Interviewer: A tryptophan on a strand marks the site where our nanobody meets its target, a peptidase C39 domain-containing protein from Chloroflexota.

The target is: MPKPSIIPLEHHQQEHSASCLAACAVMVWSHLGVSVPEAEMRRILKTRPYAGAHPINLLRLSELGYTGWPFEGTEQGLRQRVVEGQPVIVCLWTAVLRHWADRSGADYQHTVVVVGWDDSSVLVHDPVLQYGPIELSWSEFRDTWRYTRQMMAVIEPSE

The starting nanobody, numbered sequentially, is: QVQLVESGGGLVQAGGSLRLSCTASGYTDDINLMAWYRQAPGKERELVAAILTDDIKIYADSVKGRFTISRDNTKNTVSLQMDSLKPEDTAVYYCNASPTKSLVSRGDGFWGQGTQVTVSS

This is the structural model for those sequences.
């Protein structure tokens, strides 16, 4: 499978500790040409203070002409979607992420957007950070992704 | 914590019908989204149907007109009525729901065990 070009995604830092899914959706929607404040995305996804929003709430985007839902993916499926230019939302276990070391007590499950990969690393926008993307080694990515049963989601315009 | 139990799967001939049920426990007043997914061998899990509110239901194009999702909030039960079944509907079917918390325990994931549906030609 050929190495993809990096998907040009505008980074958005999450505004609240529990708003990672909304931040990821903002970044992906901006890539699709739709710009909304994170506050509006938090409302659409029913984001709750401290508890956040379960990724199944991406289904609520259907009311706005988009499809998205979490599913158990494969590494091959993730790689292929990125090759096709689709940003991929994934759910990671933060306890083992190096850049999360100072935050590990706040969140066990966290969403990021995958925008690239090569033989050694995966490029992600982690909305906890002020900027991105950052590189994760494949070893680190696989370790944290498997704990969510390789949860991934894509957002597409409805047909 | 939320527990989801799927039932109602089985073997059926093409053109037949099955009704799947998913019973949830541990829900709070804020959980009102429930969905059915399916996964065929070697494929990624895909959405089949979802009920966001009693008035808002979503179906995959491949099942529209054949499948009906319904919810009984008094029993915390979601059902999927599957009519005019095709061999292509063969898969493990999973229910899922929005919990009150974005976090899950390690190893729990977002999914239950699922129920097998096999449609013979």
């Amino acid at each position: 499978m050929p190495k993809p070009s990096i998907i040009p995604l505008e980074h958005h830092q999450q505004e609240h500790s529990a708003s990672c899914l909304a931040a990821c959706a903002v970044m992906v929607w901006s890539h699709l040409g739709v710009s909304v404040p994170e506050a509006e995305m938090r409302r659409i996804l029913k984001t709750r203070p401290y508890a956040g929003a379960h990724p199944i709430n991406l289904l609520r985007l259907s009311e706005l002409g988009y499809t998205g839902w979490p599913f158990e993916g494969t590494e091959q499926g993730l790689r292929q979607r990125v090759v096709e230019g689709q940003p991929v939302i994934v759910c990671l276990w933060t306890a083992v992420l190096r850049h999360w070391a100072d935050r590990s007590g706040a969140d066990y499950q966290h969403t990021v957007v995958v925008v690239g990969w090569d033989d050694s690393s995966v490029l992600v926008h982690d909305p906890v950070l002020q900027y991105g993307p950052i590189e994760l080694s494949w070893s680190e990515f696989r370790d944290t992704w498997r704990y969510t049963r390789q949860m991934m989601a894509v957002i597409e315009p409805s047909e | 914590q939320v527990q989801l139990v799927e039932s109602g799967g089985g073997l059926v001939q093409a053109g037949g019908s099955l009704r799947l049920s998913c019973t949830a426990s541990g829900y709070t007043d804020d959980i009102n989204l429930m969905a059915w997914y399916r996964q065929a061998p070697g494929k990624e899990r895909e959405l089949v149907a979802a009920i966001l509110t009693d008035d808002i239901k979503i179906y995959a194009d491949s099942v529209k007109g054949r499948f009906t999702i319904s919810r009984d909030n008094t029993k915390n039960t979601v059902s999927l009525q599957m009519d005019s079944l095709k061999p292509e509907d063969t898969a493990v079917y999973y229910c899922n729901a929005s919990p009150t918390k974005s976090l899950v325990s390690r190893g729990d994931g977002f999914w239950g065990q699922g129920t097998q549906v096999t449609v013979s030609s």

Designer: Every structure and outcome here is predicted, with nothing measured.

Interviewer: What does P99R/R106S in the nanobody's CDR3 do?

Designer: Predicted affinity is lower. Originally P99 rests on target H54, and R106 on target W93 and Y147. The candidate cannot be placed reliably, so the cause is unclear.

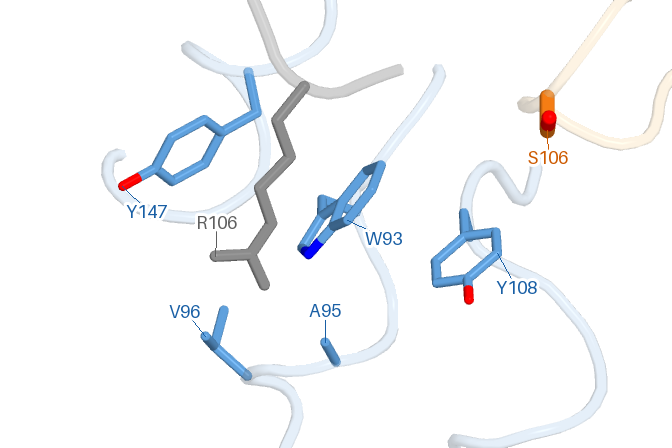
R106S overlaid on the earlier pose near target W93 and Y147, with the old side chain gray, the new orange and the target blue. Each close-up shows one of several predicted models, with close polar atoms joined by dashes; a bond that most other predictions lack is treated as absent in the text.

Interviewer: And L33A/T53D, in CDR1 and CDR2?

Designer: It is predicted to stabilize the complex and becomes the baseline. The smaller alanine keeps target I56 but gives up L59 and R60. Binder position 53, previously unengaged, forms a salt bridge with target R60, as does binder D54 in the shifted pose. Charge pairing plausibly outweighs the losses, including binder R45's bridge to target E72.

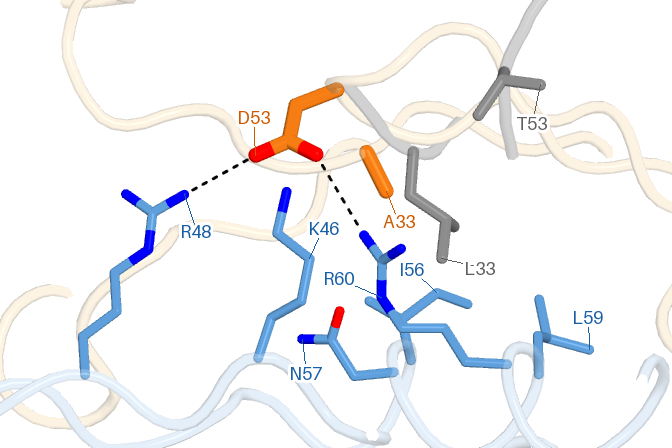
L33A/T53D beside target I56, L59 and R60.

Interviewer: What about S98R/S102N in CDR3?

Designer: That candidate is far less likely to bind, by the model. S98 lies against target H54 and I56, while S102 hydrogen-bonds to target Q109's backbone. No dependable pose emerges, so crowding by arginine is only a guess.

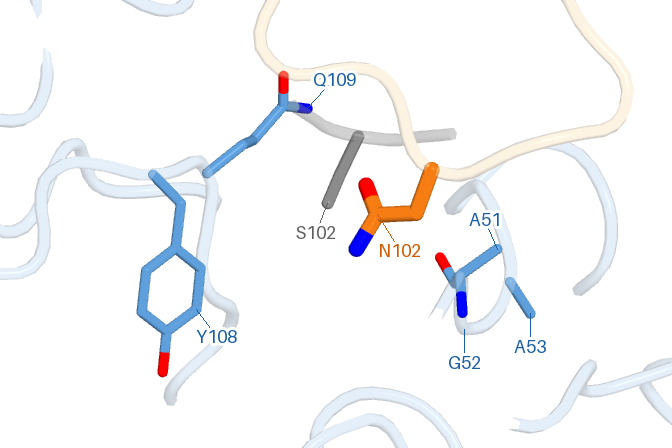
S102N near target A51 and Q109.

Interviewer: Suppose that loop takes S98A/P99R.

Designer: Predicted affinity is higher, and both mutations carry forward. Alanine keeps serine's contacts with target H54 and I56, perhaps suiting them better without a hydroxyl. Arginine only grazes H54, where proline packed, and binder D108 loses its bridge to target R149, so the contacts leave the gain unexplained.

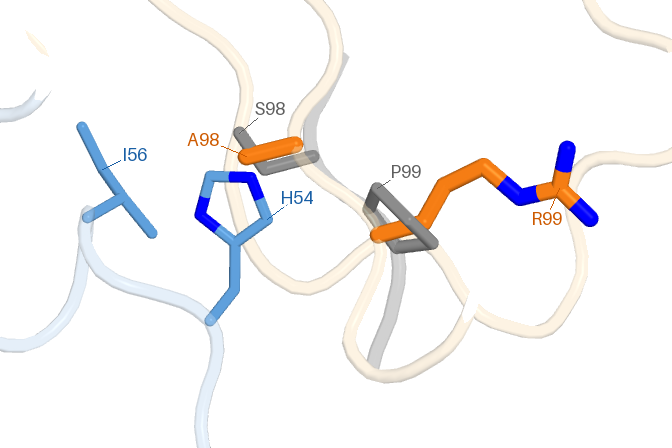
S98A/P99R beside target H54 and I56.

Interviewer: How does D30G/N32I/S102N fare, across CDR1 and CDR3?

Designer: The predicted effect is strongly positive, making this the baseline. Binder position 32 trades a hydrogen bond with target N57 for nonpolar packing against H54. Position 102, which only brushed target Q109, now rests on A51, while position 30 stays unengaged. Elsewhere, binder V104 gains packing on target W93, binder R106 a salt bridge to target D107, and binder W111 a hydrogen bond to target E72. No single mutation can take the credit.

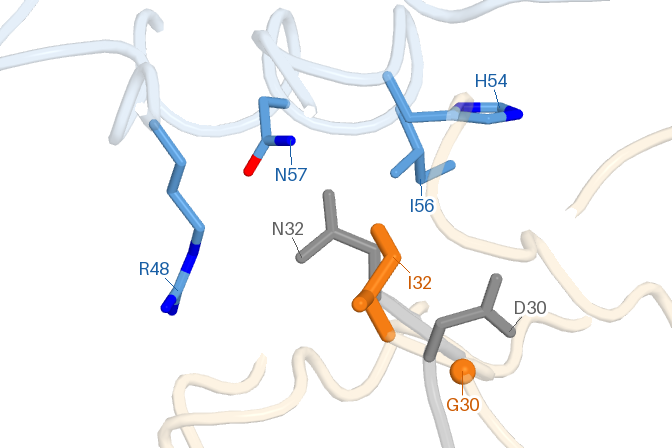
D30G/N32I with target H54, I56 and N57.

Interviewer: And A50Y/G107L, in CDR2 and CDR3?

Designer: It is predicted to destabilize the complex greatly. A50 skims target L59, and G107 shares a backbone hydrogen bond with target Y147. Bulky replacements may not fit, though there is no trustworthy pose to check.

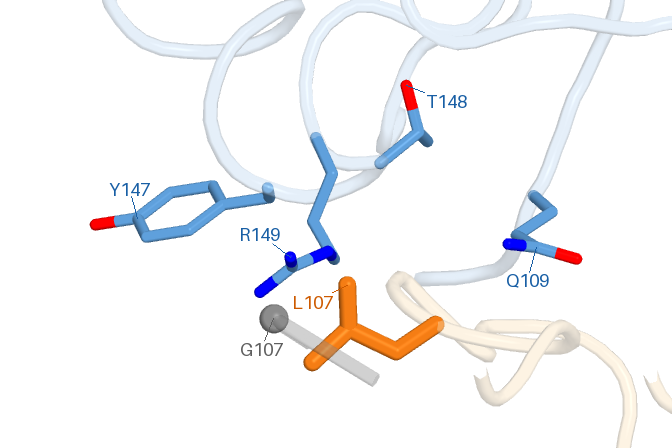
G107L overlaid on the earlier pose near target Y147 and R149.

Interviewer: What happens with N102S/R106S in CDR3?

Designer: Predicted affinity is much lower. Position 102 lets go of target A51. Serine at 106 loses arginine's packing on target W93 and Y147 and its bridge to D107, presumably lacking both reach and charge. Binder G107's backbone bond also disappears.

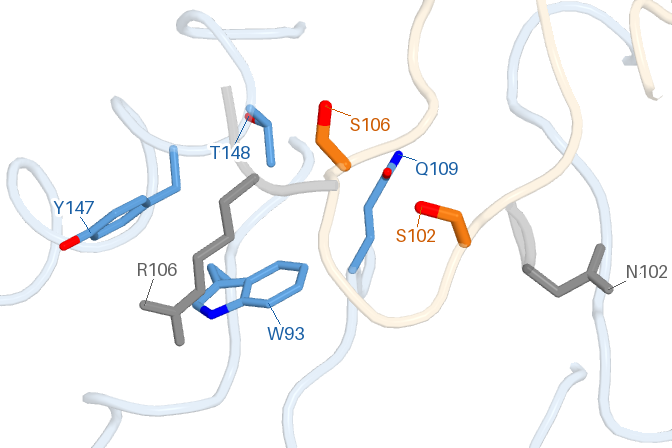
N102S/R106S near target W93 and Y147, with the old binder overlaid on the new pose.

Interviewer: Take I56S/R99P, in CDR2 and CDR3.

Designer: The predicted effect is strongly negative. Binder position 56 swaps a glancing contact with target R60 for one with E63, and position 99 grazes target H54 either way. The cost may be indirect, since binder I32, N102 and V104 lose their packing on target H54, A51 and W93, respectively.

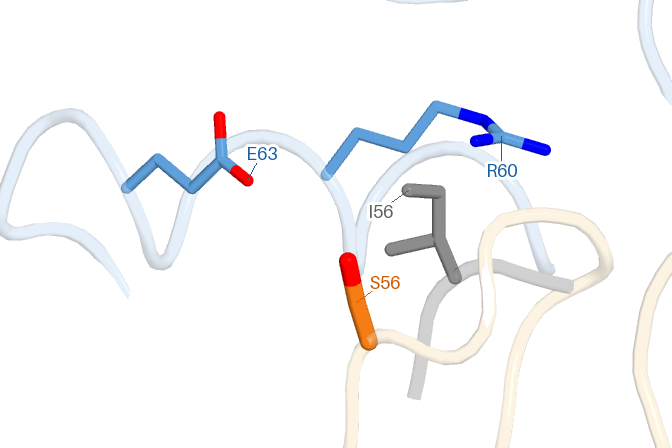
Binder I56S near target R60 and E63.

Interviewer: What about D54N/I56G, both in CDR2?

Designer: By the model, it is much less likely to bind. Neutral asparagine only brushes target R60, where aspartate formed a salt bridge, and glycine drops isoleucine's faint contact there. Lost charge pairing is a likely cause, although glycine may also loosen the loop.

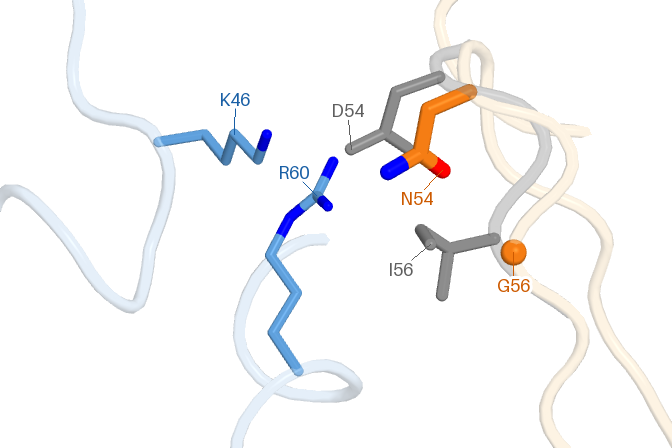
D54N/I56G near target K46 and R60.

Interviewer: And D54F/S105D, in CDR2 and CDR3?

Designer: Predicted affinity falls sharply. Phenylalanine cannot reproduce the bridge to target R60, and aspartate puts a charge where serine skimmed target W93. Either could hurt, but the new contacts are too uncertain to read.

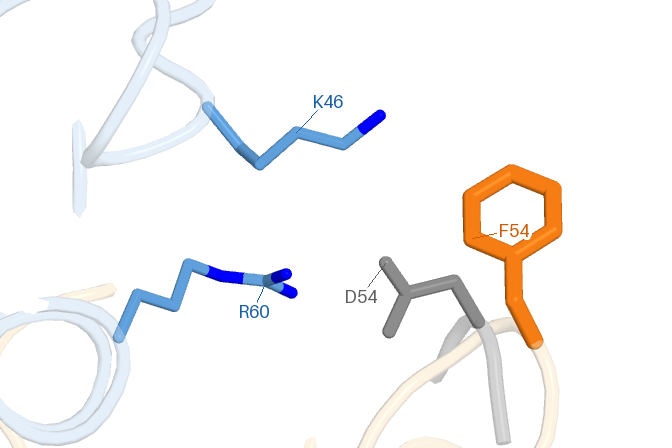
D54F overlaid on the earlier pose near target K46 and R60.

Interviewer: How does CDR3 respond to V104D/S105G/G109N?

Designer: The predicted effect is negative. Valine's packing on target W93 and Q109 gives way to aspartate grazing A51. In a shifted pose, position 105 leaves target W93 for backbone bonds with A51 and H54, and binder position 109 moves its light touch from target R149 to H54 and M151. These apparently fail to repay the lost packing and backbone bond at target Y147.

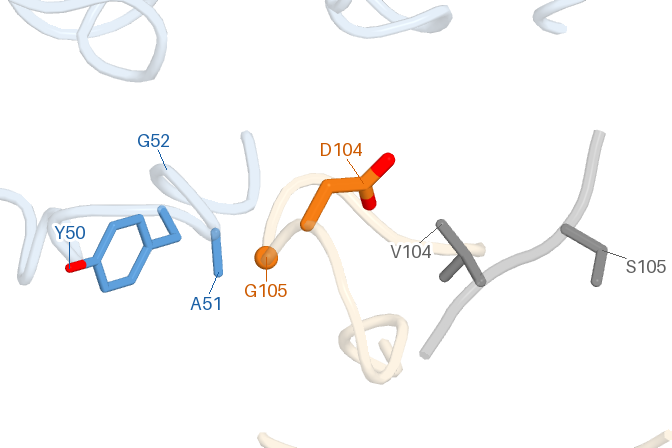
V104D/S105G near target Y50, A51 and G52, with the old binder overlaid on the new pose.

Interviewer: And to R99K/D108M/G109Y?

Designer: That is predicted to destabilize the complex. Lysine, like arginine, just reaches target H54. Binder positions 108 and 109 stop skimming target R149 as the pose moves: methionine's backbone bonds to target H54, and tyrosine lies against H54, P70 and M151. Binder R106 loses its packing on target W93, which may outweigh those additions.

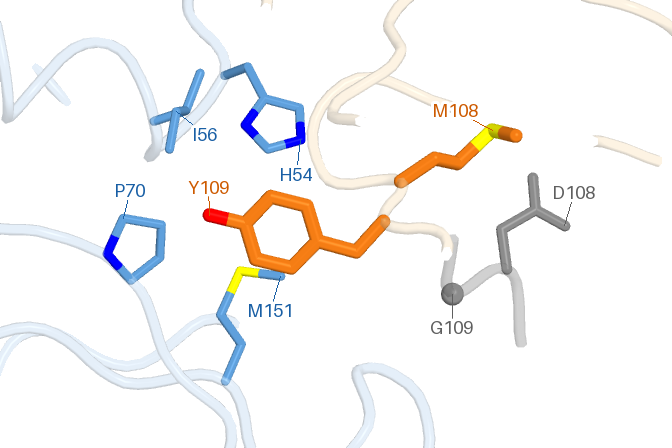
D108M/G109Y near target H54, P70 and M151, with the old binder overlaid on the new pose.

Interviewer: What does T100R/R106Y do in the same loop?

Designer: It leaves the nanobody far less likely to bind, by the model. Position 100 goes from brushing target A51 to pressing against R48, where like charges probably repel. Tyrosine settles on target Q109, abandoning W93, Y147 and D107.

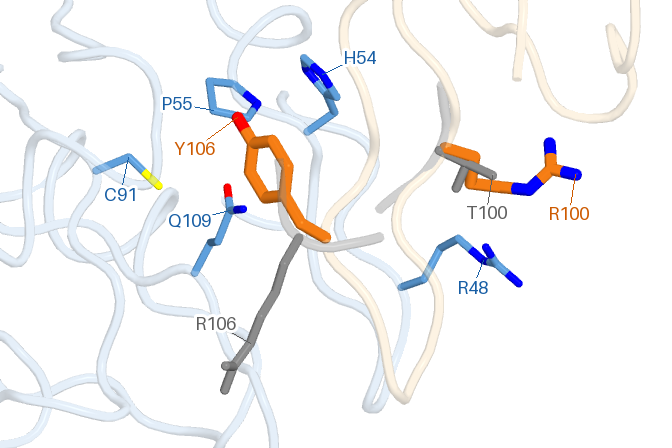
T100R/R106Y near target R48 and Q109, with the old binder overlaid on the new pose.

Interviewer: Consider D53Q/S105G/R106V, spanning CDR2 and CDR3.

Designer: Predicted affinity is lower. Glutamine forfeits the baseline's bridges to target R48 and R60. With the pose altered, position 105 skims target A51 to A53 and Q109 instead of W93, and valine meets target P55, C91 and Q109 instead of W93, Y147 and D107. The new packing seems a poor exchange for the charge pairs.

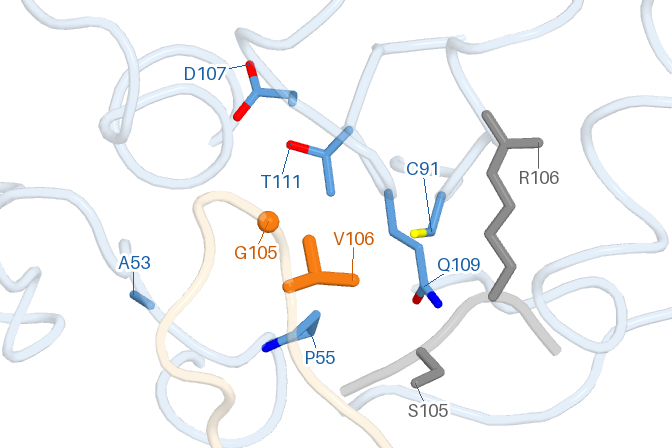
S105G/R106V near target P55, C91 and Q109, with the old binder overlaid on the new pose.

Interviewer: And R106P/G107A in CDR3?

Designer: The model predicts a large destabilization. Proline still lies against target W93 and Y147 but cannot bridge to D107, and alanine loses glycine's backbone bond to Y147. Binder V104 also comes off target W93 and Q109. Packing at 106 alone appears insufficient.

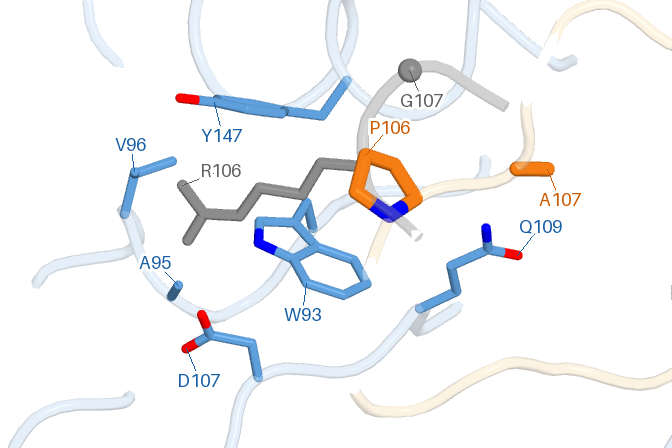
R106P/G107A near target W93, D107 and Y147.

Interviewer: Which design comes out best overall?

Designer: The one carrying D30G/N32I/L33A/T53D/S98A/P99R/S102N, with a confidently modelled interface and much higher predicted affinity than the start.

Its sequence is: QVQLVESGGGLVQAGGSLRLSCTASGYTDGIIAMAWYRQAPGKERELVAAILDDDIKIYADSVKGRFTISRDNTKNTVSLQMDSLKPEDTAVYYCNAARTKNLVSRGDGFWGQGTQVTVSS

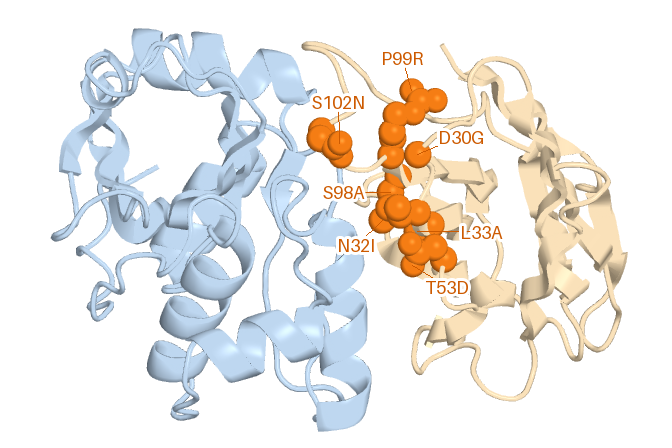
The final complex, with the target pale blue, the binder pale orange and the mutated side chains as orange spheres.

Interviewer: What does this target want from a binder?

Designer: The predictions favor aspartates at binder 53 and 54 facing target R60, with 53 also reaching R48, and nonpolar binder I32, A33 and A98 over target H54 and I56. In CDR3, they favor valine at 104 against target W93, a long, positive arginine at 106 for target W93, Y147 and D107, and glycine at 107 for the backbone bond. The framework adds hydrophobic L47 on target L59 and W69, acidic E44 at target R81, and W111 at target E72.

Because the mutations come in groups, these preferences are inferred. The predictions argue against neutralizing the CDR2 acids, replacing binder R106, enlarging binder G107, or placing positive charge beside target R48.